# Edits to a minibinder against a Flavobacterium Mrr-domain protein

The target is a type IV restriction endonuclease Mrr domain-containing protein from Flavobacterium columnare, possibly just one domain of it. The binder has 73 residues.

Target sequence: MIEKDIEKAIQAGLKSTGGKLWEAEVARELSNFDKVTDFGNIYKIIKNGKKFKDAGDIDVGTSKYIIECKESVSKNIKSKDYFDQFDKYLNPKNEKYINLNGRKCVLAIKSFKDNAIDITHPVFKALQRKGVIIITDLQQIKNLR

Starting binder: QIYVVRMPRREYRRLLREVRRRRRERGEEAEEEETEEDMENRLLQRLLARVRARGGGASAEDYTVFDYESLLQ

Here is the predicted structure of the unmutated complex.
């Protein structure tokens, strides 16, 4: 089922623009050596049978990794967007925490829109200090073996 | 006990559209109506009642994770 969804996303992406192609390519590369267990899944948390909370939104997941896929990074980087996204997976005290199996976090970036922005930006260094692995092309997916 | 429901984004968006459609089809005044979030919570609470009646699911000590599609079967 997931494998068919990945292939559909690749075929659709080859015919049109969209962020779904990048996450499908990442998922396909991982599937060469691992089982993809999440592909575009959302997580809802409910405590004591009350209201749900919007929590995880996982682009690609395996038993070992939660991968956030970013098709492009603009020069107007808002650090809060990146930190809040990964805090849900890294911080068990976050009310939206859903990383119950302790999977490692990955940020997979397809491109940077501005030549002045690259992996050395302080936001990405801060993510790496928090333990987030950052991938900037498909060949680097092999490092997640 | 904490329950976590996992679902494809497409299914979640479909559920939200369904909730909005049902509000319109009821033809009721909107000011006293439940929010879309409240309607979504009510639907998901019915599914959690099925989960509680069955027991099981994948769980950590305080958490239990269920796939949405498995709750519809």
């Amino acid at each position: 089922m997931i494998e068919k969804d990945i292939e559909k996303a690749i075929q659709a992406g080859l015919k049109s623009t969209g962020g779904k192609l990048w996450e499908a390519e990442v998922a396909r590369e991982l599937s060469n050596f691992d089982k993809v267990t999440d592909f575009g899944n959302i997580y809802k948390i409910i405590k004591n049978g009350k209201k749900f909370k919007d929590a995880g939104d996982i682009d690609v997941g395996t038993s070992k990794y939660i991968i956030e896929c970013k098709e492009s990074v603009s020069k107007n980087i808002k650090s809060k967007d990146y930190f809040d996204q990964f805090d849900k997976y890294l911080n068990p005290k976050n009310e939206k925490y859903i990383n119950l199996n302790g999977r490692k976090c990955v940020l997979a970036i397809k491109s940077f829109k501005d030549n002045a922005i690259d992996i050395t930006h302080p936001v990405f260094k801060a993510l790496q200090r928090k333990g987030v692995i950052i991938i900037t092309d498909l060949q680097q997916i092999k490092n997640l073996r | 006990q904490i329950y976590v429901v996992r679902m494809p984004r497409r299914e979640y968006r479909r559920l939200l559209r369904e909730v909005r459609r049902r509000r319109r089809e009821r033809g009721e005044e909107a000011e006293e109506e439940e929010t879309e979030e409240d309607m979504e919570n009510r639907l998901l609470q019915r599914l959690l009642a099925r989960v509680r009646a069955r027991g099981g699911g994948a769980s950590a000590e305080d958490y239990t994770v269920f796939d949405y599609e498995s709750l519809l079967q």

The binder lays its first strand alongside a target strand, with the backbones of Y3, V5 and M7 hydrogen-bonded to target I46, K44 and I42. Binder V4 rests against target Y43 and I45, and binder R6 forms a salt bridge with target D38. From the first helix, R9 reaches the target's acidic E23, D57 and D59, while Y12 lies over target I42 and K44. On the third helix, E40 pairs with target K44, N41 and L44 meet target F52, Q45 hydrogen-bonds to the backbone of target G49, and L48 touches target I46.

All structures and binding changes here come from a model that scores predicted interfaces, not from measurement. Each round edits the best binder so far, called the template, and is compared with it.

## Round 1: Q45F

Q45F is predicted to be harmless. The glutamine's hydrogen bond to target G49 disappears, and the phenylalanine finds no lasting partner. Small contacts appear along the binder's first strand, so the bond is either dispensable or compensated. The starting design remains the template.

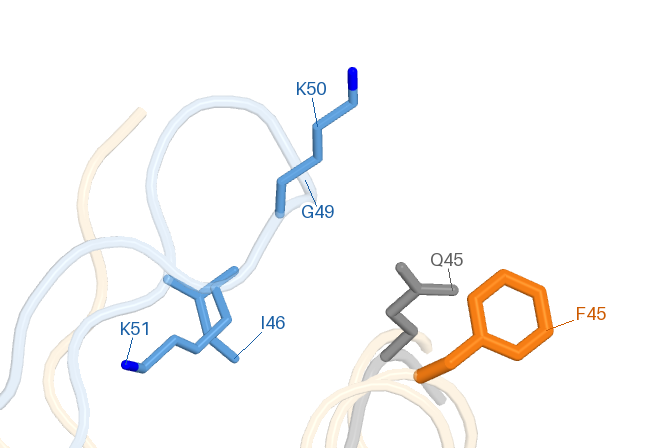
Q45F beside target I46, G49, K50 and K51, with the old side chain gray, the new one orange and target residues blue. Here and below, any dashes link polar atoms that lie close in one sampled model; a bond that most other predictions lack is treated as absent in the text.

## Round 2: R9Y, N41T and L44Q

The combination of R9Y, N41T and L44Q underperforms in silico and is dropped. Tyrosine 9 leans on target I42 but gives up the arginine's salt bridges and its backbone bond to target G40. Binder T41 loses target F52, although Q44 still reaches it, and binder R6 loses its contacts with target T37 and N41. Removing a positive charge from an acidic patch is a plausible cause, but no edit is isolated.

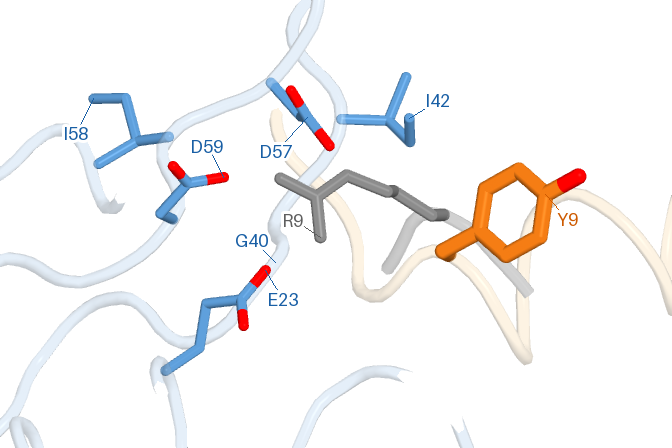
R9Y with target E23, G40, I42, D57, I58 and D59.

## Round 3: V5D, M7L and R9A

With V5D, M7L and R9A, the modelled interface deteriorates sharply. The binder can no longer be placed reliably, so new contacts cannot be read. Aspartate is a poor strand former and may disturb the pairing with target K44, leucine reshapes the side chain against target I42, and alanine cannot form salt bridges. Any of these could contribute, and none is kept.

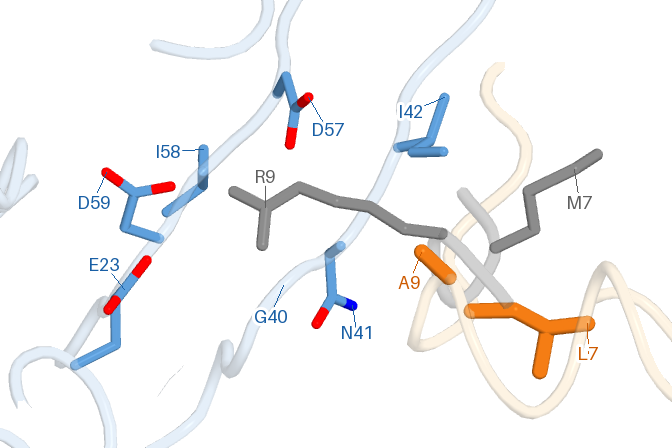
R9A and M7L near target G40, N41, I42, E23, D57 and D59.

## Round 4: Q45N

Q45N leaves the score essentially level. The shorter amide no longer reaches the backbone of target G49, which again suggests that this hydrogen bond is worth little. The template keeps its glutamine.

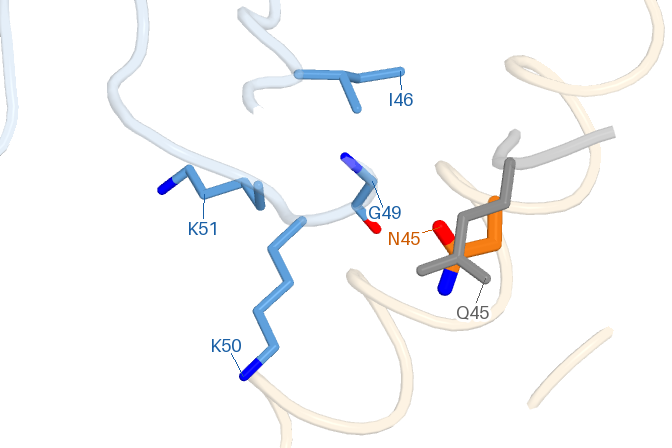
Q45N beside target I46, G49, K50 and K51.

## Round 5: Q1N

Q1N is computed to be neutral and is not adopted. Both amides only graze target I46, K47 and N48 from the binder's tip, where shortening the side chain apparently has little to disrupt.

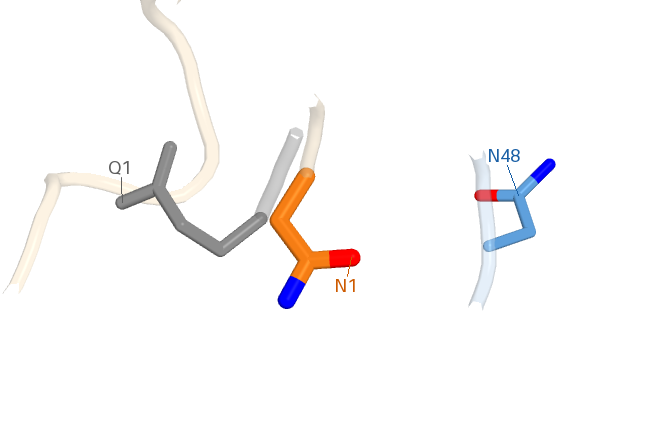
Q1N next to target N48.

## Round 6: R6Y, Y12K and E40A

R6Y, Y12K and E40A together are far inferior by the score and are discarded. No dependable bound arrangement emerges. The edits remove the charges that pair with target D38 and K44, and replace the ring covering target I42 and K44 with a lysine that could repel the latter. Their separate costs are unknown.

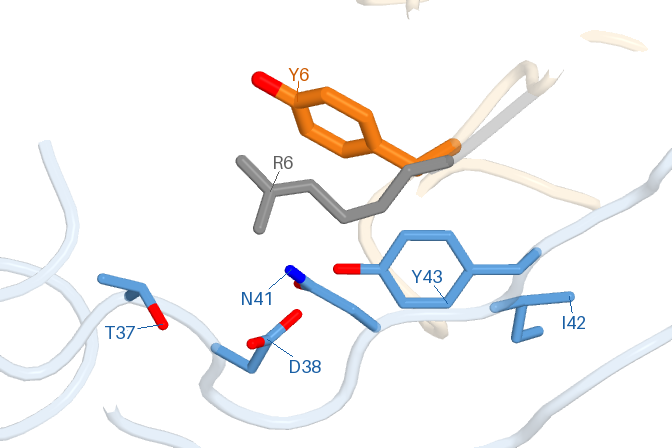
R6Y among target T37, D38, N41, I42 and Y43.

## Round 7: N41Y

N41Y makes no appreciable difference in silico. The tyrosine keeps the contact with target F52 and extends to target K50. There is evidently room for a ring, but the added contact brings no predicted gain, and the template stands.

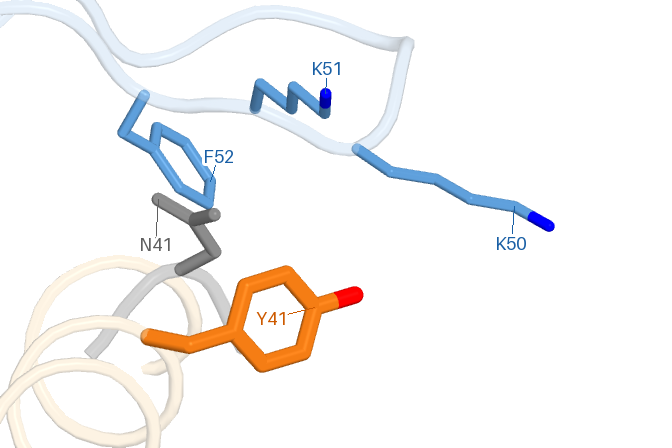
N41Y with target K50, K51 and F52.

## Round 8: R9K, L48Y and V65R

R9K, L48Y and V65R are predicted to be harmless as a set. Lysine 9 retains the backbone bond to target G40 and the salt bridge to target D57, though not those to E23 and D59. Binder Y48 spans target I46 and G49, R65 merely brushes target I98, and Y63 parts from target L100. Set beside round 2, this suggests that a positive charge at position 9 matters more than arginine's full network, although the accompanying edits cloud the comparison. The template is unchanged.

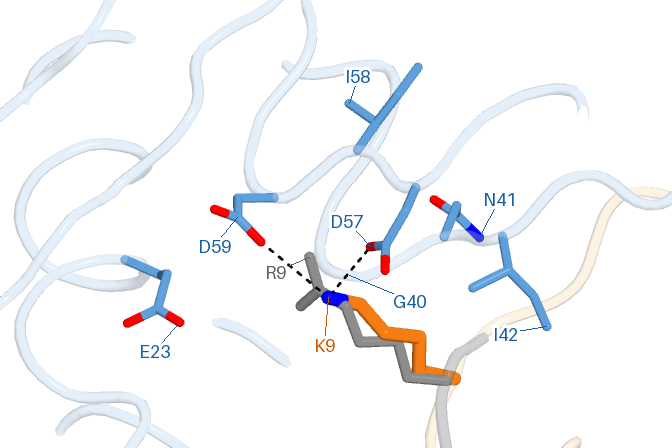
R9K near target E23, G40, I42, D57 and D59.

## Round 9: L44Y

L44Y performs on a par with the template in silico and is left behind. Tyrosine lies against target F52 as leucine does, and binder L47 joins that contact. Either an aliphatic or an aromatic side chain appears to serve here.

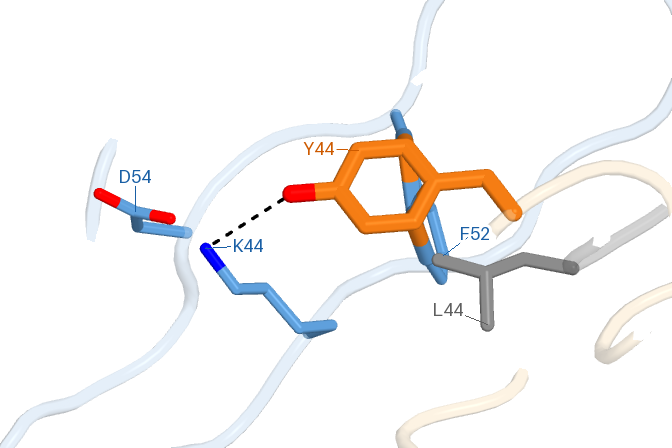
L44Y with target K44, F52 and D54.

## Round 10: V4E

V4E is computed to be strongly unfavorable and is rejected. Valine sits against target Y43 and I45, whereas with glutamate the model finds no trustworthy placement for the binder. This lone edit probably forces a charge onto a nonpolar surface, while also removing a branched residue well suited to a strand.

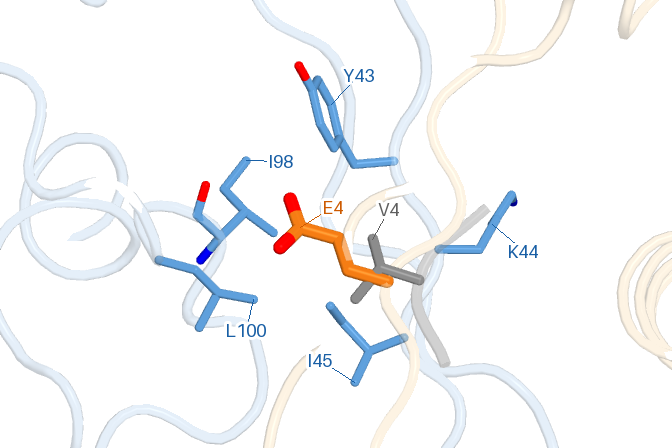
V4E with target Y43, K44, I45, I98 and L100.

## Round 11: Q1M, D38N and Q45H

After Q1M, D38N and Q45H, the modelled interface is about as good as before. Binder position 1 still only skims the target, position 38 has no persistent partner in either form, and histidine 45 trades the bond to target G49 for a glancing touch. The template takes none of them.

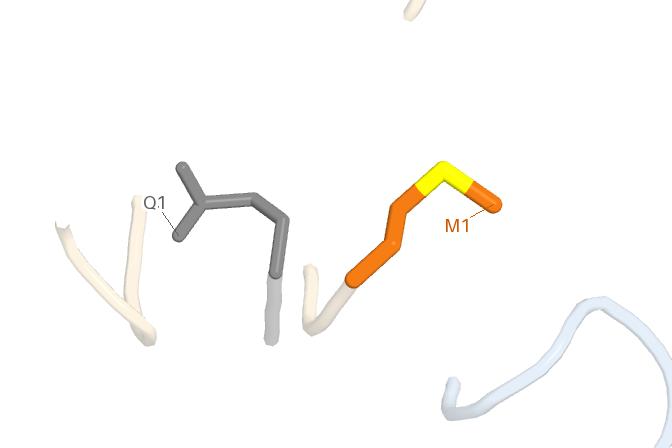
Q1M, with no target residue near enough to be drawn.

## Round 12: L48F

L48F is neither superior nor inferior by the score. The ring holds on to target I46 and adds G49, and binder V4 gains target L100, but binder L44 loses target F52. Gains and losses may cancel, and the leucine stays.

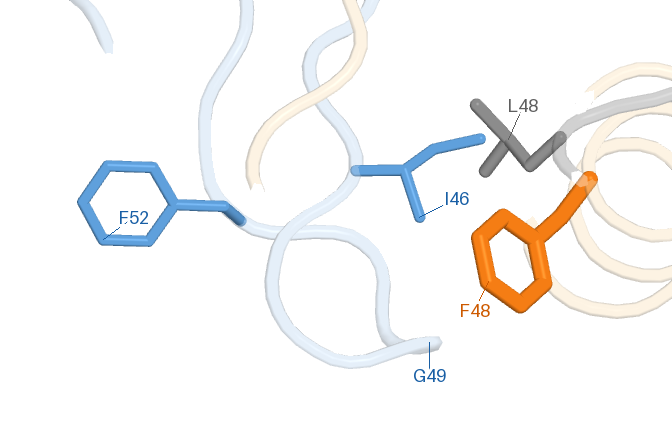
L48F with target I46, G49 and F52.

## Round 13: Q45M

Q45M outperforms the template in silico and is carried forward. Methionine gives up the hydrogen bond to target G49 and settles against target I46 and F52. Binder Q1 also gains a backbone bond to target N48, but that bond appears in neutral rounds too. The likelier explanation is that a flexible, nonpolar chain fits a hydrophobic patch that the rigid phenylalanine and the polar residues in earlier rounds do not engage.

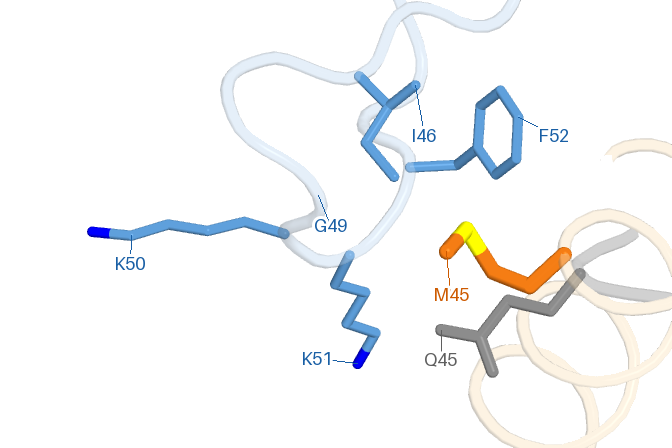
Q45M with target I46, G49, K50, K51 and F52.

## Round 14: V5I, P8T and Y63R

V5I, P8T and Y63R are jointly predicted to be helpful, and all enter the template. Isoleucine 5 keeps the backbone bond to target K44 and the contact with target F52 that valine makes in the methionine-bearing design, perhaps filling the space more fully. Binder position 8 remains marginal, R63 gives up the tyrosine's contact with target L100, and binder R10 approaches the like-charged target K8. These contacts do not explain the gain, and no single edit can be credited.

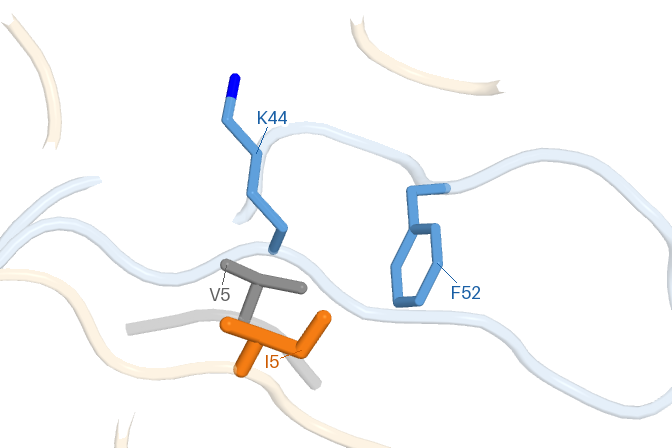
V5I with target K44 and F52.

## Round 15: Y3L, T8P and M45H

The design with Y3L, T8P and M45H is inferior by the score and is set aside. Leucine 3 preserves the backbone bond to target I46 but loses the ring's contact with it, and the restored proline hardly meets the target. Histidine 45 still lies against target I46 and F52 and bonds to the backbone of target K50. Poorer nonpolar cover of I46 may be responsible, although the return of proline could also count.

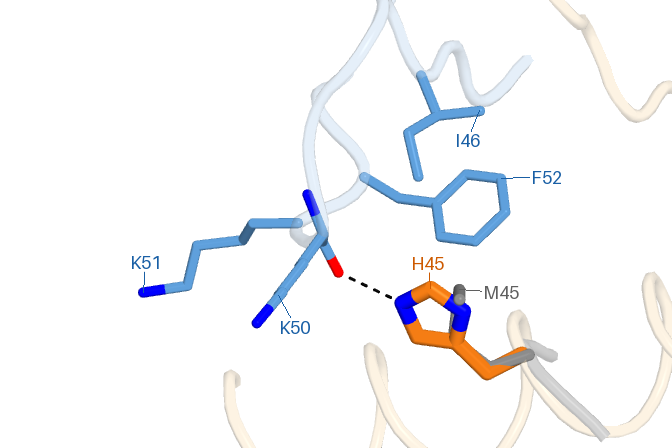
M45H with target I46, K50, K51 and F52, the old binder laid onto the new pose.

## Round 16: Y3F

Y3F is computed to have little effect. Phenylalanine keeps both the backbone bond and the side-chain contact with target I46, so the hydroxyl seems unnecessary. Binder R9 moves away from the like-charged target K20 without evident benefit, and the template retains tyrosine.

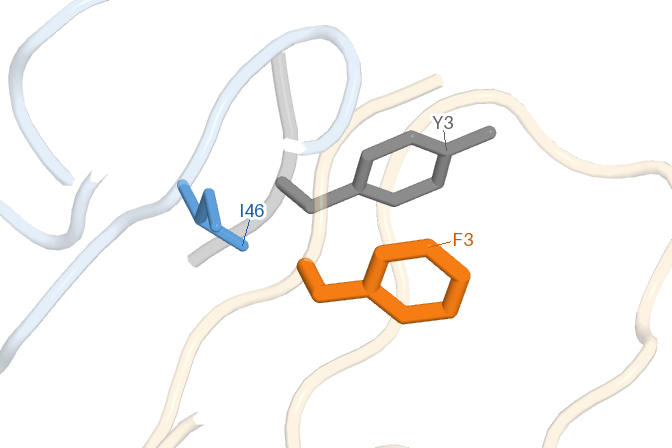
Y3F against target I46.

## Round 17: R46F

R46F is predicted to be harmless but is not taken up. Although it neighbors binder M45, this helical position makes no consistent contact with the target as either residue, which probably explains the indifference.

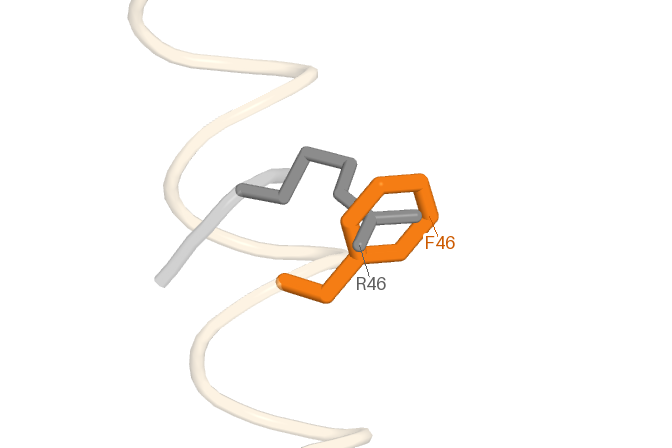
R46F, with no target residue within drawing range.

## Round 18: Y3F, R23A and V65Q

With Y3F, R23A and V65Q, the modelled interface holds steady, as does the template. Binder F3 again covers target I46, and position 23 stays clear of the target. Glutamine 65 exchanges valine's contact with target L100 for a faint one with target Y43, while binder R6 gains a hydrogen bond to target N41. The L100 contact from position 65 looks expendable in this setting.

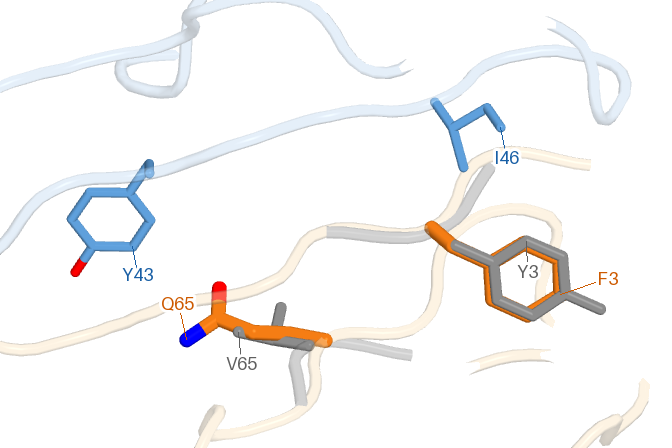
Y3F and V65Q with target Y43 and I46, the old binder laid onto the new pose.

## What the predictions favor

The best design is the template from round 14, carrying V5I, P8T, Q45M and Y63R. It is far superior to the start by the score, and its interface is predicted with confidence.

Final binder: QIYVIRMTRREYRRLLREVRRRRRERGEEAEEEETEEDMENRLLMRLLARVRARGGGASAEDRTVFDYESLLQ

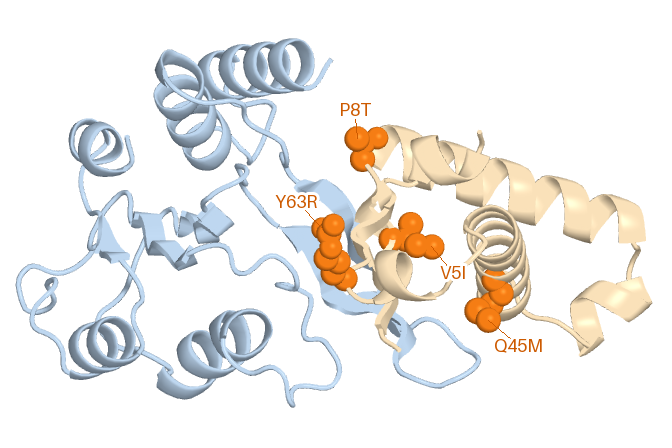
The whole final complex, with the target pale blue, the binder pale orange and side chains that differ from the start as orange spheres.

The predictions favor a binder strand that pairs through positions 3, 5 and 7 with target I46, K44 and I42. Position 4 suits a small hydrophobic residue against target Y43 and I45, position 3 accepts either tyrosine or phenylalanine over target I46, and position 5 carries a branched nonpolar residue beside target F52.

On the third helix, methionine at position 45 gives the only predicted gain traceable to a single edit, reaching target I46 and F52. Positions 41, 44 and 48 tolerate aromatic rings without computed benefit, and position 1 and the outlying position 46 are permissive.

Around this nonpolar center, the best design matches charges: binder R6, R9 and R10 meet target D38, D57 and D5, while binder E40 and D38 meet target K44 and K51. The predictions argue most clearly against glutamate at position 4. On the weaker evidence of combined edits, they also discourage aspartate at position 5, loss of the positive charge at position 9, and replacing binder R6, Y12 and E40 together.